Engineer: The target is the ribosomal silencing factor RsfS from Alphaproteobacteria: MIVDNIRSIIITISSLISDVSAVERIILTSLDNDKAEHISLINLQGKTDFADAMIIADGRSSRHVASMADKIADQLKQEGIPILGVEGTETCDWVLIDVGDIVVHLFKPGIRDIYQLDKMWSRMVPDVEIMHV

The starting binder is a 68-residue minibinder: SEEVREEFREALAEFVRENREELEKMTFVQVFLKFYYFLVEYAMENGDPIEEVIDFLEEALEEARERL

Here is the predicted structure of the unmutated complex.
């Protein structure tokens, strides 16, 4: 409702300001449509060899994580965008989707706090920019 | 600590031996994240803070970059 409108506006503004790629927009829009929680975008472009961006989000349950991963994969396939790898689908505690320039991390509730990916990337990449969508 | 880092190195080496075929099919970022996942689990079981895992992998990454 109102929260959904605000997040949609943030995604649109981020596209205009930060030059968000089409692939990033597809993934972020899919997560927003699925009511993902705590969406973070980490801009790595020009700062590391790992990827250009990391997208991190929480689901409400392992089933929600699985559903979000499936829908992202379906959207990328419809757009002809290859997926280089998917890891963690057996438990859906932490699902990794490697899209080449973009790596997506999906977490079951509470699991994101255990692995602290934001902290890890802040240490590994100087001057990393993190946007909370 | 150096003792914790040696334990991480030994545990990671065993993990690599046990999962060689799977790891050989992965991209660098996938392998790096698999190592992070494994070491965080290992550190939790041994009561080590996550900062030790991050320190260990940061040093390993810096050493690899210096050779290239």
């Amino acid at each position: 409702m109102i929260v959904d409108n605000i997040r949609s506006i943030i995604i649109t503004i981020s596209s205009l300001i930060s030059d968000v790629s089409a692939v990033e927009r597809i993934i972020l829009t899919s997560l927003d449509n699925d009511k993902a929680e705590h969406i973070s975008l980490i801009n790595l472009q020009g700062k590391t060899d790992f990827a250009d961006a990391m997208i991190i989000a929480d689901g409400r349950s392992s089933r929600h994580v699985a559903s979000m991963a499936d829908k992202i994969a379906d959207q990328l396939k419809q757009e002809g965008i290859p997926i280089l790898g998917v890891e963690g689908t057996e438990t859906c505690d932490w699902v990794l989707i490697d899209v080449g320039d973009i790596v997506v991390h999906l977490f079951k509730p509470g699991i994101r706090d255990i692995y602290q990916l934001d902290k890890m990337w802040s240490r590994m990449v100087p001057d990393v920019e993190i946007m909370h969508v | 600590s150096e003792e914790v880092r040696e334990e991480f190195r030994e545990a990671l080496a065993e993990f690599v031996r046990e999962n060689r075929e799977e790891l050989e099919k992965m991209t660098f970022v996938q392998v790096f994240l698999k190592f992070y996942y494994f070491l965080v689990e290992y550190a939790m079981e041994n009561g080590d803070p996550i900062e030790e895992v991050i320190d260990f992998l940061e040093e390993a990454l810096e050493e690899a970059r210096e050779r290239l």

Where do they meet?

Analyst: The binder's second helix lies across target Phe50, Trp94, Leu96 and Tyr115, with polar links to target Glu87 and Asp98. Its third helix meets target Lys119, Met120, Arg123 and Met124. All structures and outcomes here are computed, and none is measured. Each candidate edits the binder and is compared with the reference, the best design so far.

Engineer: What does phenylalanine in place of Leu61 do?

Analyst: Predicted binding is weaker. Leu61, in the third helix, rests against target Phe50. The candidate has no reliable pose, so how the larger ring fits is unclear.

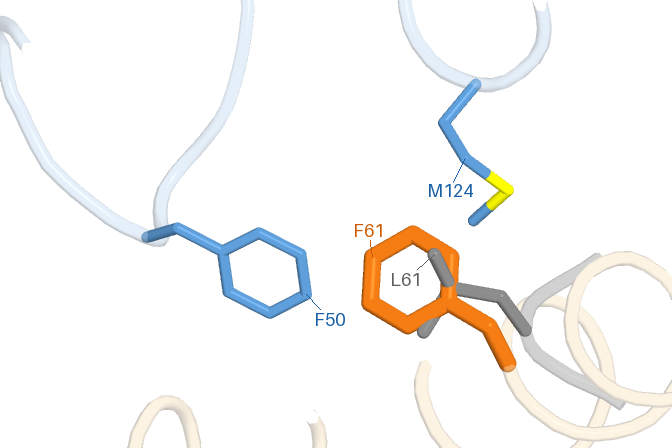
Phenylalanine in place of Leu61 near target Phe50 and Met124, with the old side chain gray, the new one orange and target residues blue. Throughout, dashed lines are the polar contacts of just the one model drawn; the text follows the consensus of the predictions, so the two can differ.

Engineer: And glycine in place of Leu33, isoleucine in place of Leu57 and valine in place of Glu58?

Analyst: That is expected to reduce affinity sharply. Leu33 covers target Leu96 and His105, Leu57 only grazes target Met124, and Glu58 pairs with target Arg123. No dependable pose emerges. Glycine removes a hydrophobic side chain and tends to destabilize helices, but any of these edits could contribute.

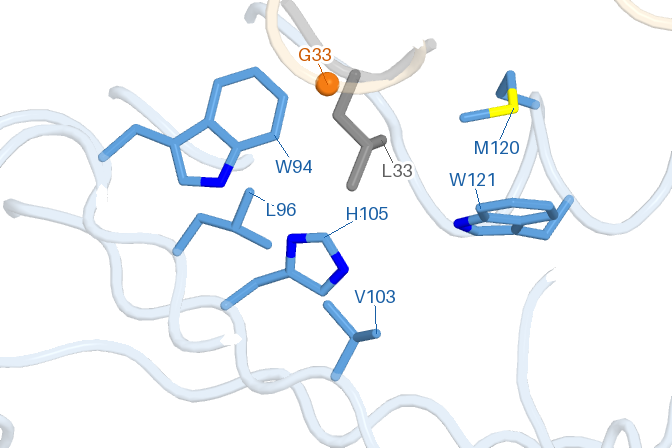
Glycine in place of Leu33, overlaid on the reference pose near target Leu96, Val103 and His105.

Engineer: What about valine in place of Ile50, glutamine in place of Asp55 and arginine in place of Glu58?

Analyst: It underperforms badly in silico, with no settled placement. Ile50 lies against target Tyr115 and Gln116, and both acids form salt bridges with target Arg123. Removing them while adding a positive charge plausibly hurts.

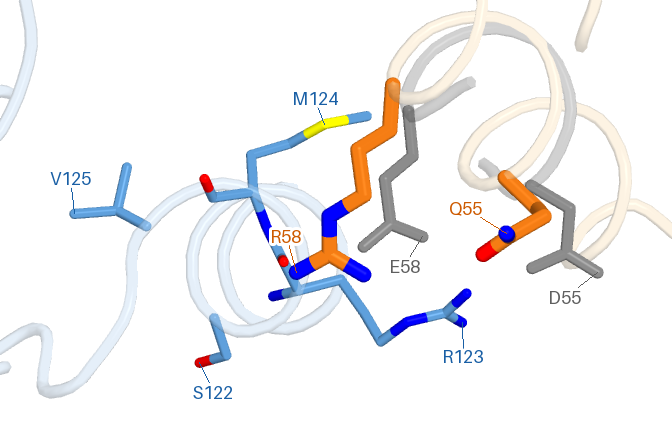
Arginine in place of Glu58 and glutamine in place of Asp55, overlaid on the reference pose near target Arg123 and Met124.

Engineer: Suppose we take aspartate in place of Glu41, valine in place of Ile54 and arginine in place of Glu58.

Analyst: This is expected to be a much weaker binder. Glu41 hydrogen-bonds to target Tyr115, and Ile54 nestles among target Lys119, Met120 and Arg123. The shorter replacements may fall short, and Arg58 may repel target Arg123, though the pose is too uncertain to tell.

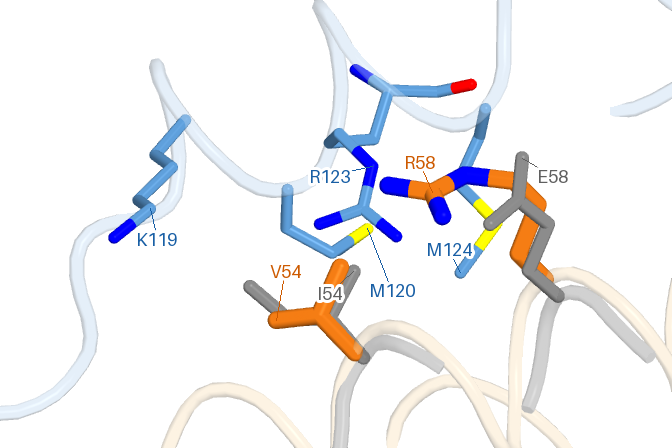
Valine in place of Ile54 and arginine in place of Glu58, overlaid on the reference pose near target Met120 and Arg123.

Engineer: How about valine in place of both Phe28 and Phe32, with tryptophan in place of Tyr36?

Analyst: Predicted binding is far weaker, and no clear pose forms. Both phenylalanines contact target Phe50. Tyr36 sits among target Tyr115, Leu117 and Met120, hydrogen-bonding to the backbone of Tyr115. Shrinking the first two and enlarging the third probably spoils the fit.

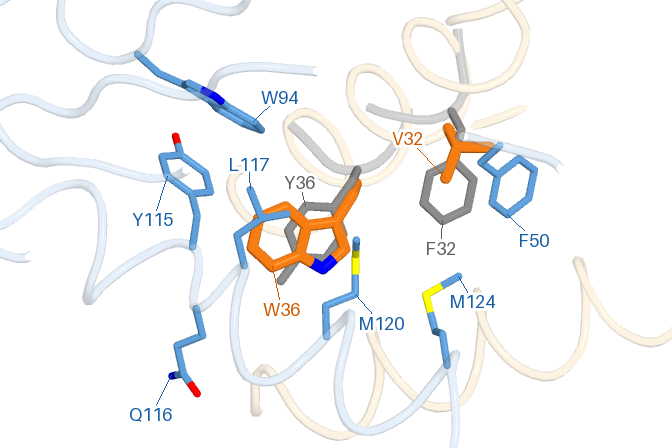
Tryptophan in place of Tyr36 and valine in place of Phe32, near target Phe50, Tyr115 and Met120.

Engineer: Take arginine in place of Tyr37, phenylalanine in place of Glu51 and lysine in place of Leu61.

Analyst: The candidate underperforms in silico. Arg37 keeps the tyrosine's contacts with target Trp94 and Tyr115. Phe51 gives up the salt bridge to target Lys119 without finding a steady partner, and Lys61 leaves target Phe50 for target Met124. The lost charge pair may matter, but it is not isolated.

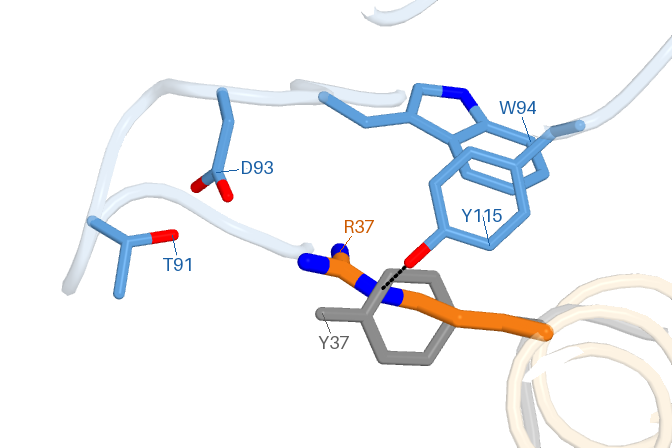
Arginine in place of Tyr37, near target Trp94 and Tyr115.

Engineer: And valine in place of Phe28 with tyrosine in place of Glu51?

Analyst: Expected affinity drops steeply, with no trustworthy pose. The edits remove a ring from beside target Phe50 and the acid paired with target Lys119. Either loss could be responsible.

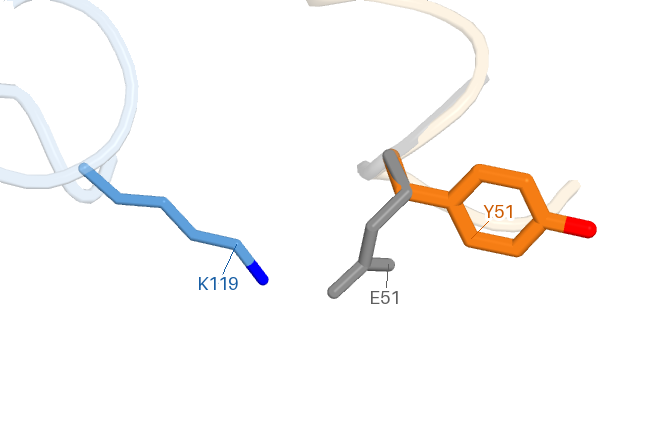
Tyrosine in place of Glu51, overlaid on the reference pose near target Lys119.

Engineer: What of phenylalanine in place of Tyr36, aspartate in place of Glu58 and glutamate in place of Arg65?

Analyst: It is expected to be a far weaker binder, and its placement is unresolved. Phenylalanine lacks the hydroxyl for bonding to the target Tyr115 backbone, and aspartate has less reach toward target Arg123. Arg65 only brushes target Thr48. The effects cannot be separated.

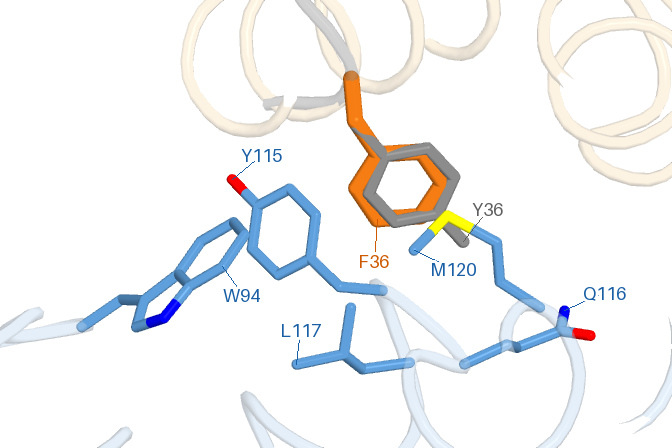
Phenylalanine in place of Tyr36, near target Tyr115, Leu117 and Met120.

Engineer: What happens with valine in place of Gln30?

Analyst: The edit is expected to enhance affinity, so this becomes the reference. Gln30, in the second helix, touches target Leu96 and hydrogen-bonds to target Asp98. Valine gives up that bond but stays against Asp98, and binder Glu22 no longer sits close to the like-charged target Glu87. A compact nonpolar group may suit this spot.

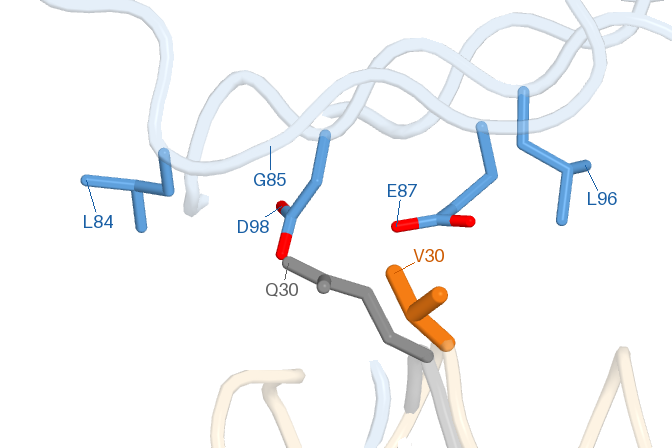
Valine in place of Gln30, near target Glu87, Leu96 and Asp98.

Engineer: And glutamine in place of Glu58 with phenylalanine in place of Leu61?

Analyst: The pair outperforms the reference in silico, and both edits carry forward. Gln58 trades the salt bridge with target Arg123 for a hydrogen bond to the target Met124 backbone, while binder Glu51 gains contact with Arg123. Phe61 has no consistent partner here and fared worse alone in the starting design. That points toward glutamine, without proving it.

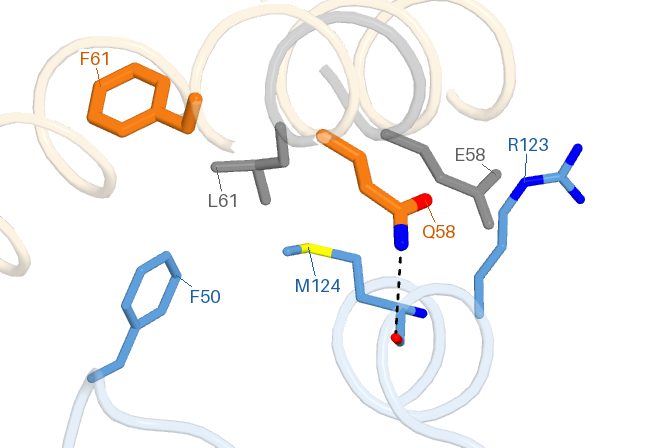
Glutamine in place of Glu58 and phenylalanine in place of Leu61, near target Phe50, Arg123 and Met124.

Engineer: How do aspartate in place of Tyr37, lysine in place of Ile54 and glutamine in place of Arg65 fare?

Analyst: Predicted binding is much weaker, with no reliable pose. In this reference, Tyr37 contacts target Trp94, His105, Phe107 and Tyr115, and Arg65 pairs with target Asp49. Lysine at 54 would put positive charge between target Lys119 and Arg123, one plausible cause among several.

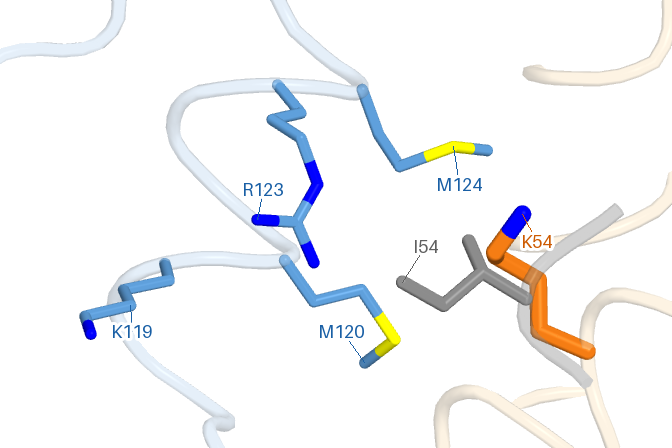
Lysine in place of Ile54, near target Lys119, Met120, Arg123 and Met124.

Engineer: What about phenylalanine in place of Met26?

Analyst: It underperforms by a wide margin in silico. Both side chains touch target Glu87 from the loop before the second helix. Elsewhere, binder Tyr37, Val40 and Glu51 lose contacts while binder Phe61 gains some. The rigid ring may shift the binder's seating.

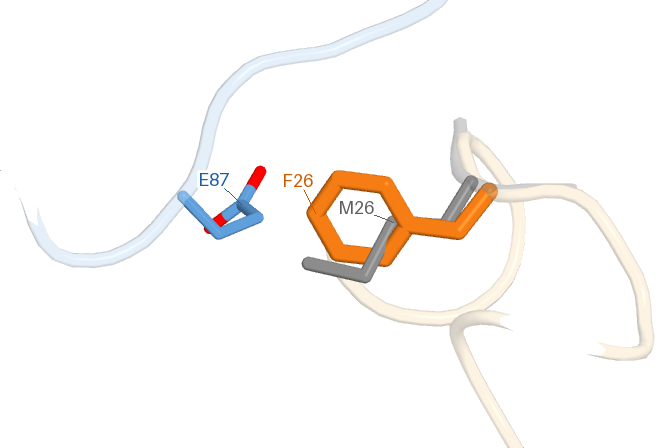
Phenylalanine in place of Met26, beside target Glu87.

Engineer: And phenylalanine in place of Lys34?

Analyst: That is expected to reduce affinity greatly, and the pose becomes uncertain. Lys34 both lies against target Glu87 and forms a salt bridge with it. A bulky, uncharged ring is probably a poor neighbor for that acid.

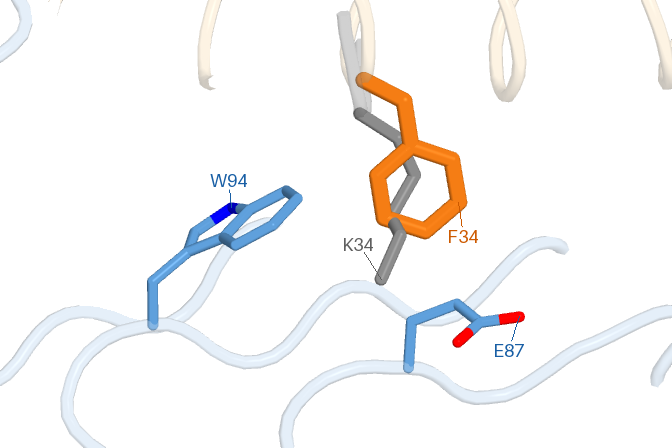
Phenylalanine in place of Lys34, near target Glu87 and Trp94.

Engineer: What does histidine in place of Met26 give?

Analyst: A much weaker binder is expected. Histidine gains a hydrogen bond to target Glu87, but binder Glu22 moves near that acid, and binder Tyr37, Val40 and Glu51 lose the same contacts as with phenylalanine. Flexible methionine seems to fit better than either ring.

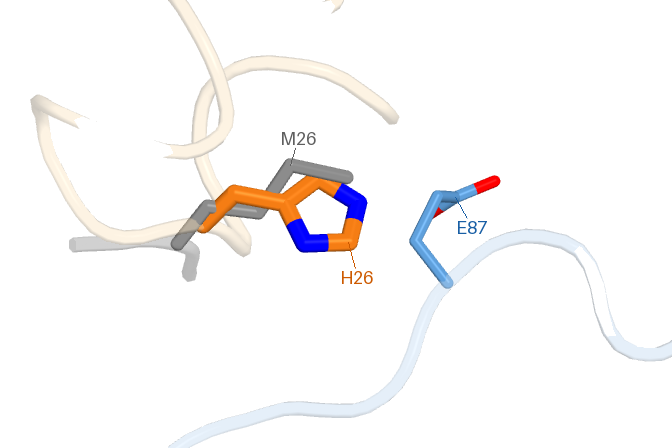
Histidine in place of Met26, beside target Glu87.

Engineer: How about leucine in place of Gln58?

Analyst: Predicted binding is weaker. Leucine still touches target Met124 but cannot hydrogen-bond to its backbone, and binder Glu51 loses contact with target Arg123. Binder Phe61 gains packing, apparently too little to compensate. This suggests the glutamine's amide is useful.

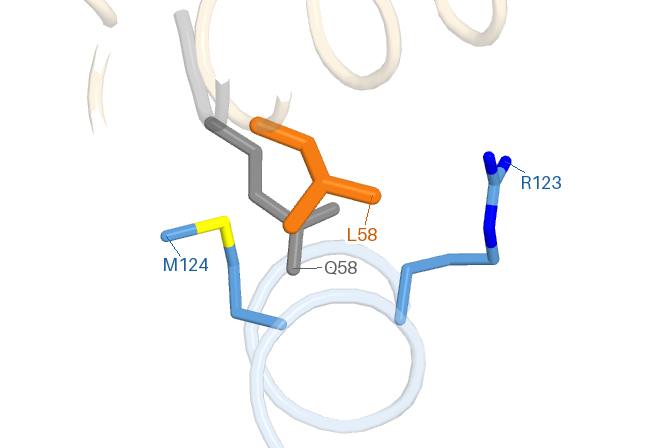
Leucine in place of Gln58 near target Arg123 and Met124, with the old binder overlaid on the new pose.

Engineer: And asparagine in place of Val30?

Analyst: Expected affinity falls markedly. In the current reference, valine sits against target Leu96 and Asp98, whereas asparagine only skims them. Binder Tyr37 also loses target His105 and Phe107. As with glutamine, a polar amide seems less suitable here than valine.

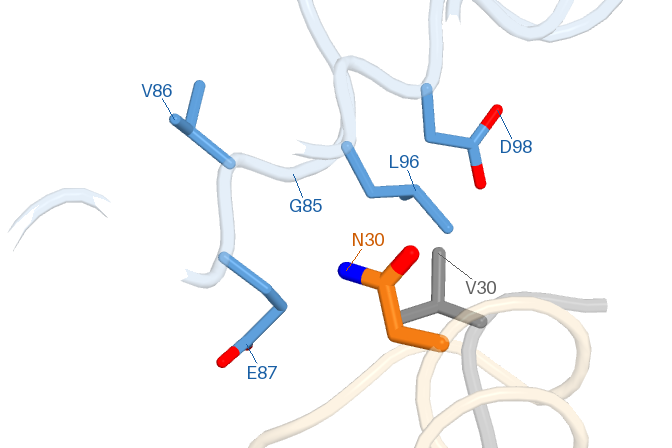
Asparagine in place of Val30, near target Glu87, Leu96 and Asp98.

Engineer: What about asparagine in place of Thr27 with phenylalanine in place of Tyr36?

Analyst: It underperforms heavily in silico and finds no clear pose. Both edits remove hydroxyls from residues that hydrogen-bond to the target, Thr27 to Asp98 and Tyr36 to the Tyr115 backbone. Every candidate altering Tyr36 fares poorly, though none alters it alone.

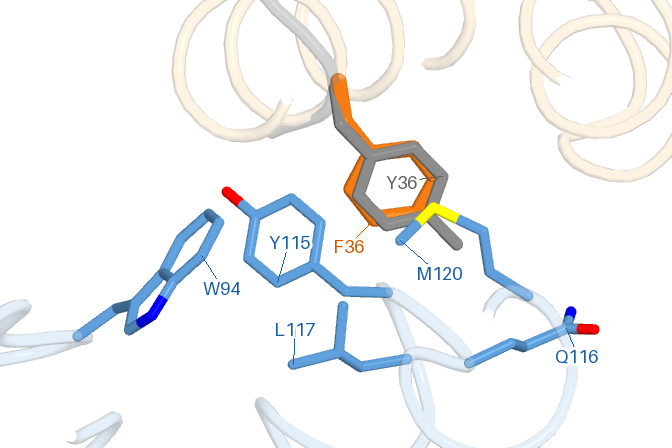
Phenylalanine in place of Tyr36, near target Trp94, Tyr115 and Leu117.

Engineer: And serine in place of Thr27, glutamate in place of Tyr37 and asparagine in place of Glu62?

Analyst: Together they are expected to enhance affinity, and all are kept. Serine preserves the hydrogen bond to target Asp98. Glu37 still lies against target Trp94 and Tyr115 but gives up His105 and Phe107. Position 62 has no steady contact either way, and binder Lys34 loses its salt bridge while still touching target Glu87. These contacts do not explain the gain.

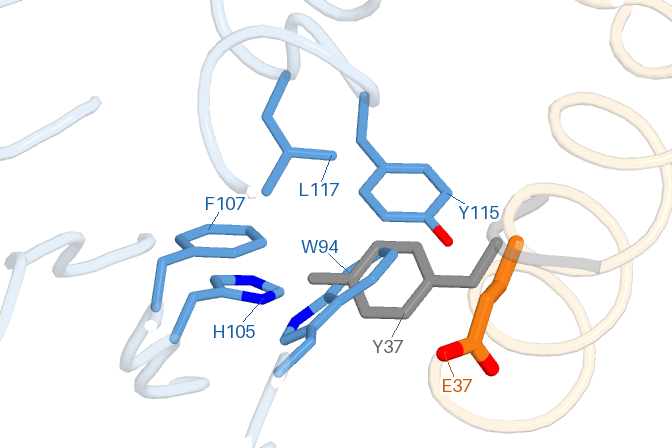
Glutamate in place of Tyr37, near target Trp94, His105, Phe107 and Tyr115.

Engineer: Which design is best overall?

Analyst: That one, with Ser27, Val30, Glu37, Gln58, Phe61 and Asn62. Its modelled interface is confident, and its predicted binding is far stronger than the starting design's: SEEVREEFREALAEFVRENREELEKMSFVVVFLKFYEFLVEYAMENGDPIEEVIDFLQEAFNEARERL

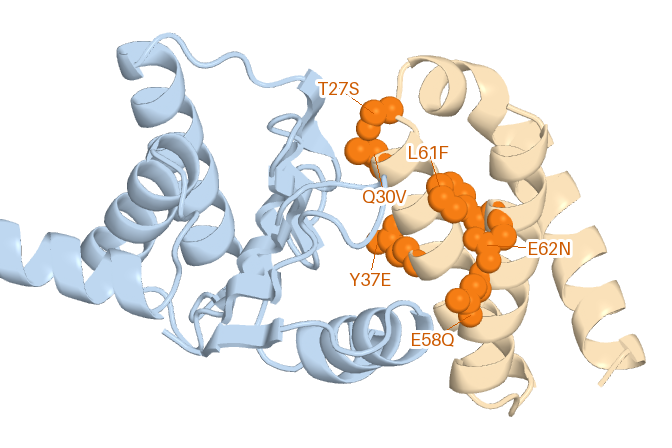
The final complex, with the target pale blue, the binder pale orange and side chains that differ from the start as orange spheres.

Engineer: So what does this target want from a binder?

Analyst: The predictions favor a hydrophobic center, with binder Phe32 against target Phe50, Leu33 against target Leu96, Ile54 against target Met120, and Tyr36 bonded to the target Tyr115 backbone. Around it, they favor a small hydroxyl at 27 for target Asp98, and acids at 41, 51 and 55 for target Tyr115, Lys119 and Arg123. These preferences rest on contacts and combined edits, and position 37 need not be aromatic.

Single edits give firmer support for flexible methionine at 26, compact valine at 30, lysine at 34, and glutamine over leucine at 58. The predictions argue against rings at 26 or 34 and amides at 30, and more tentatively against shrinking the central side chains or placing positive charge at 54 or 58, beside target Arg123.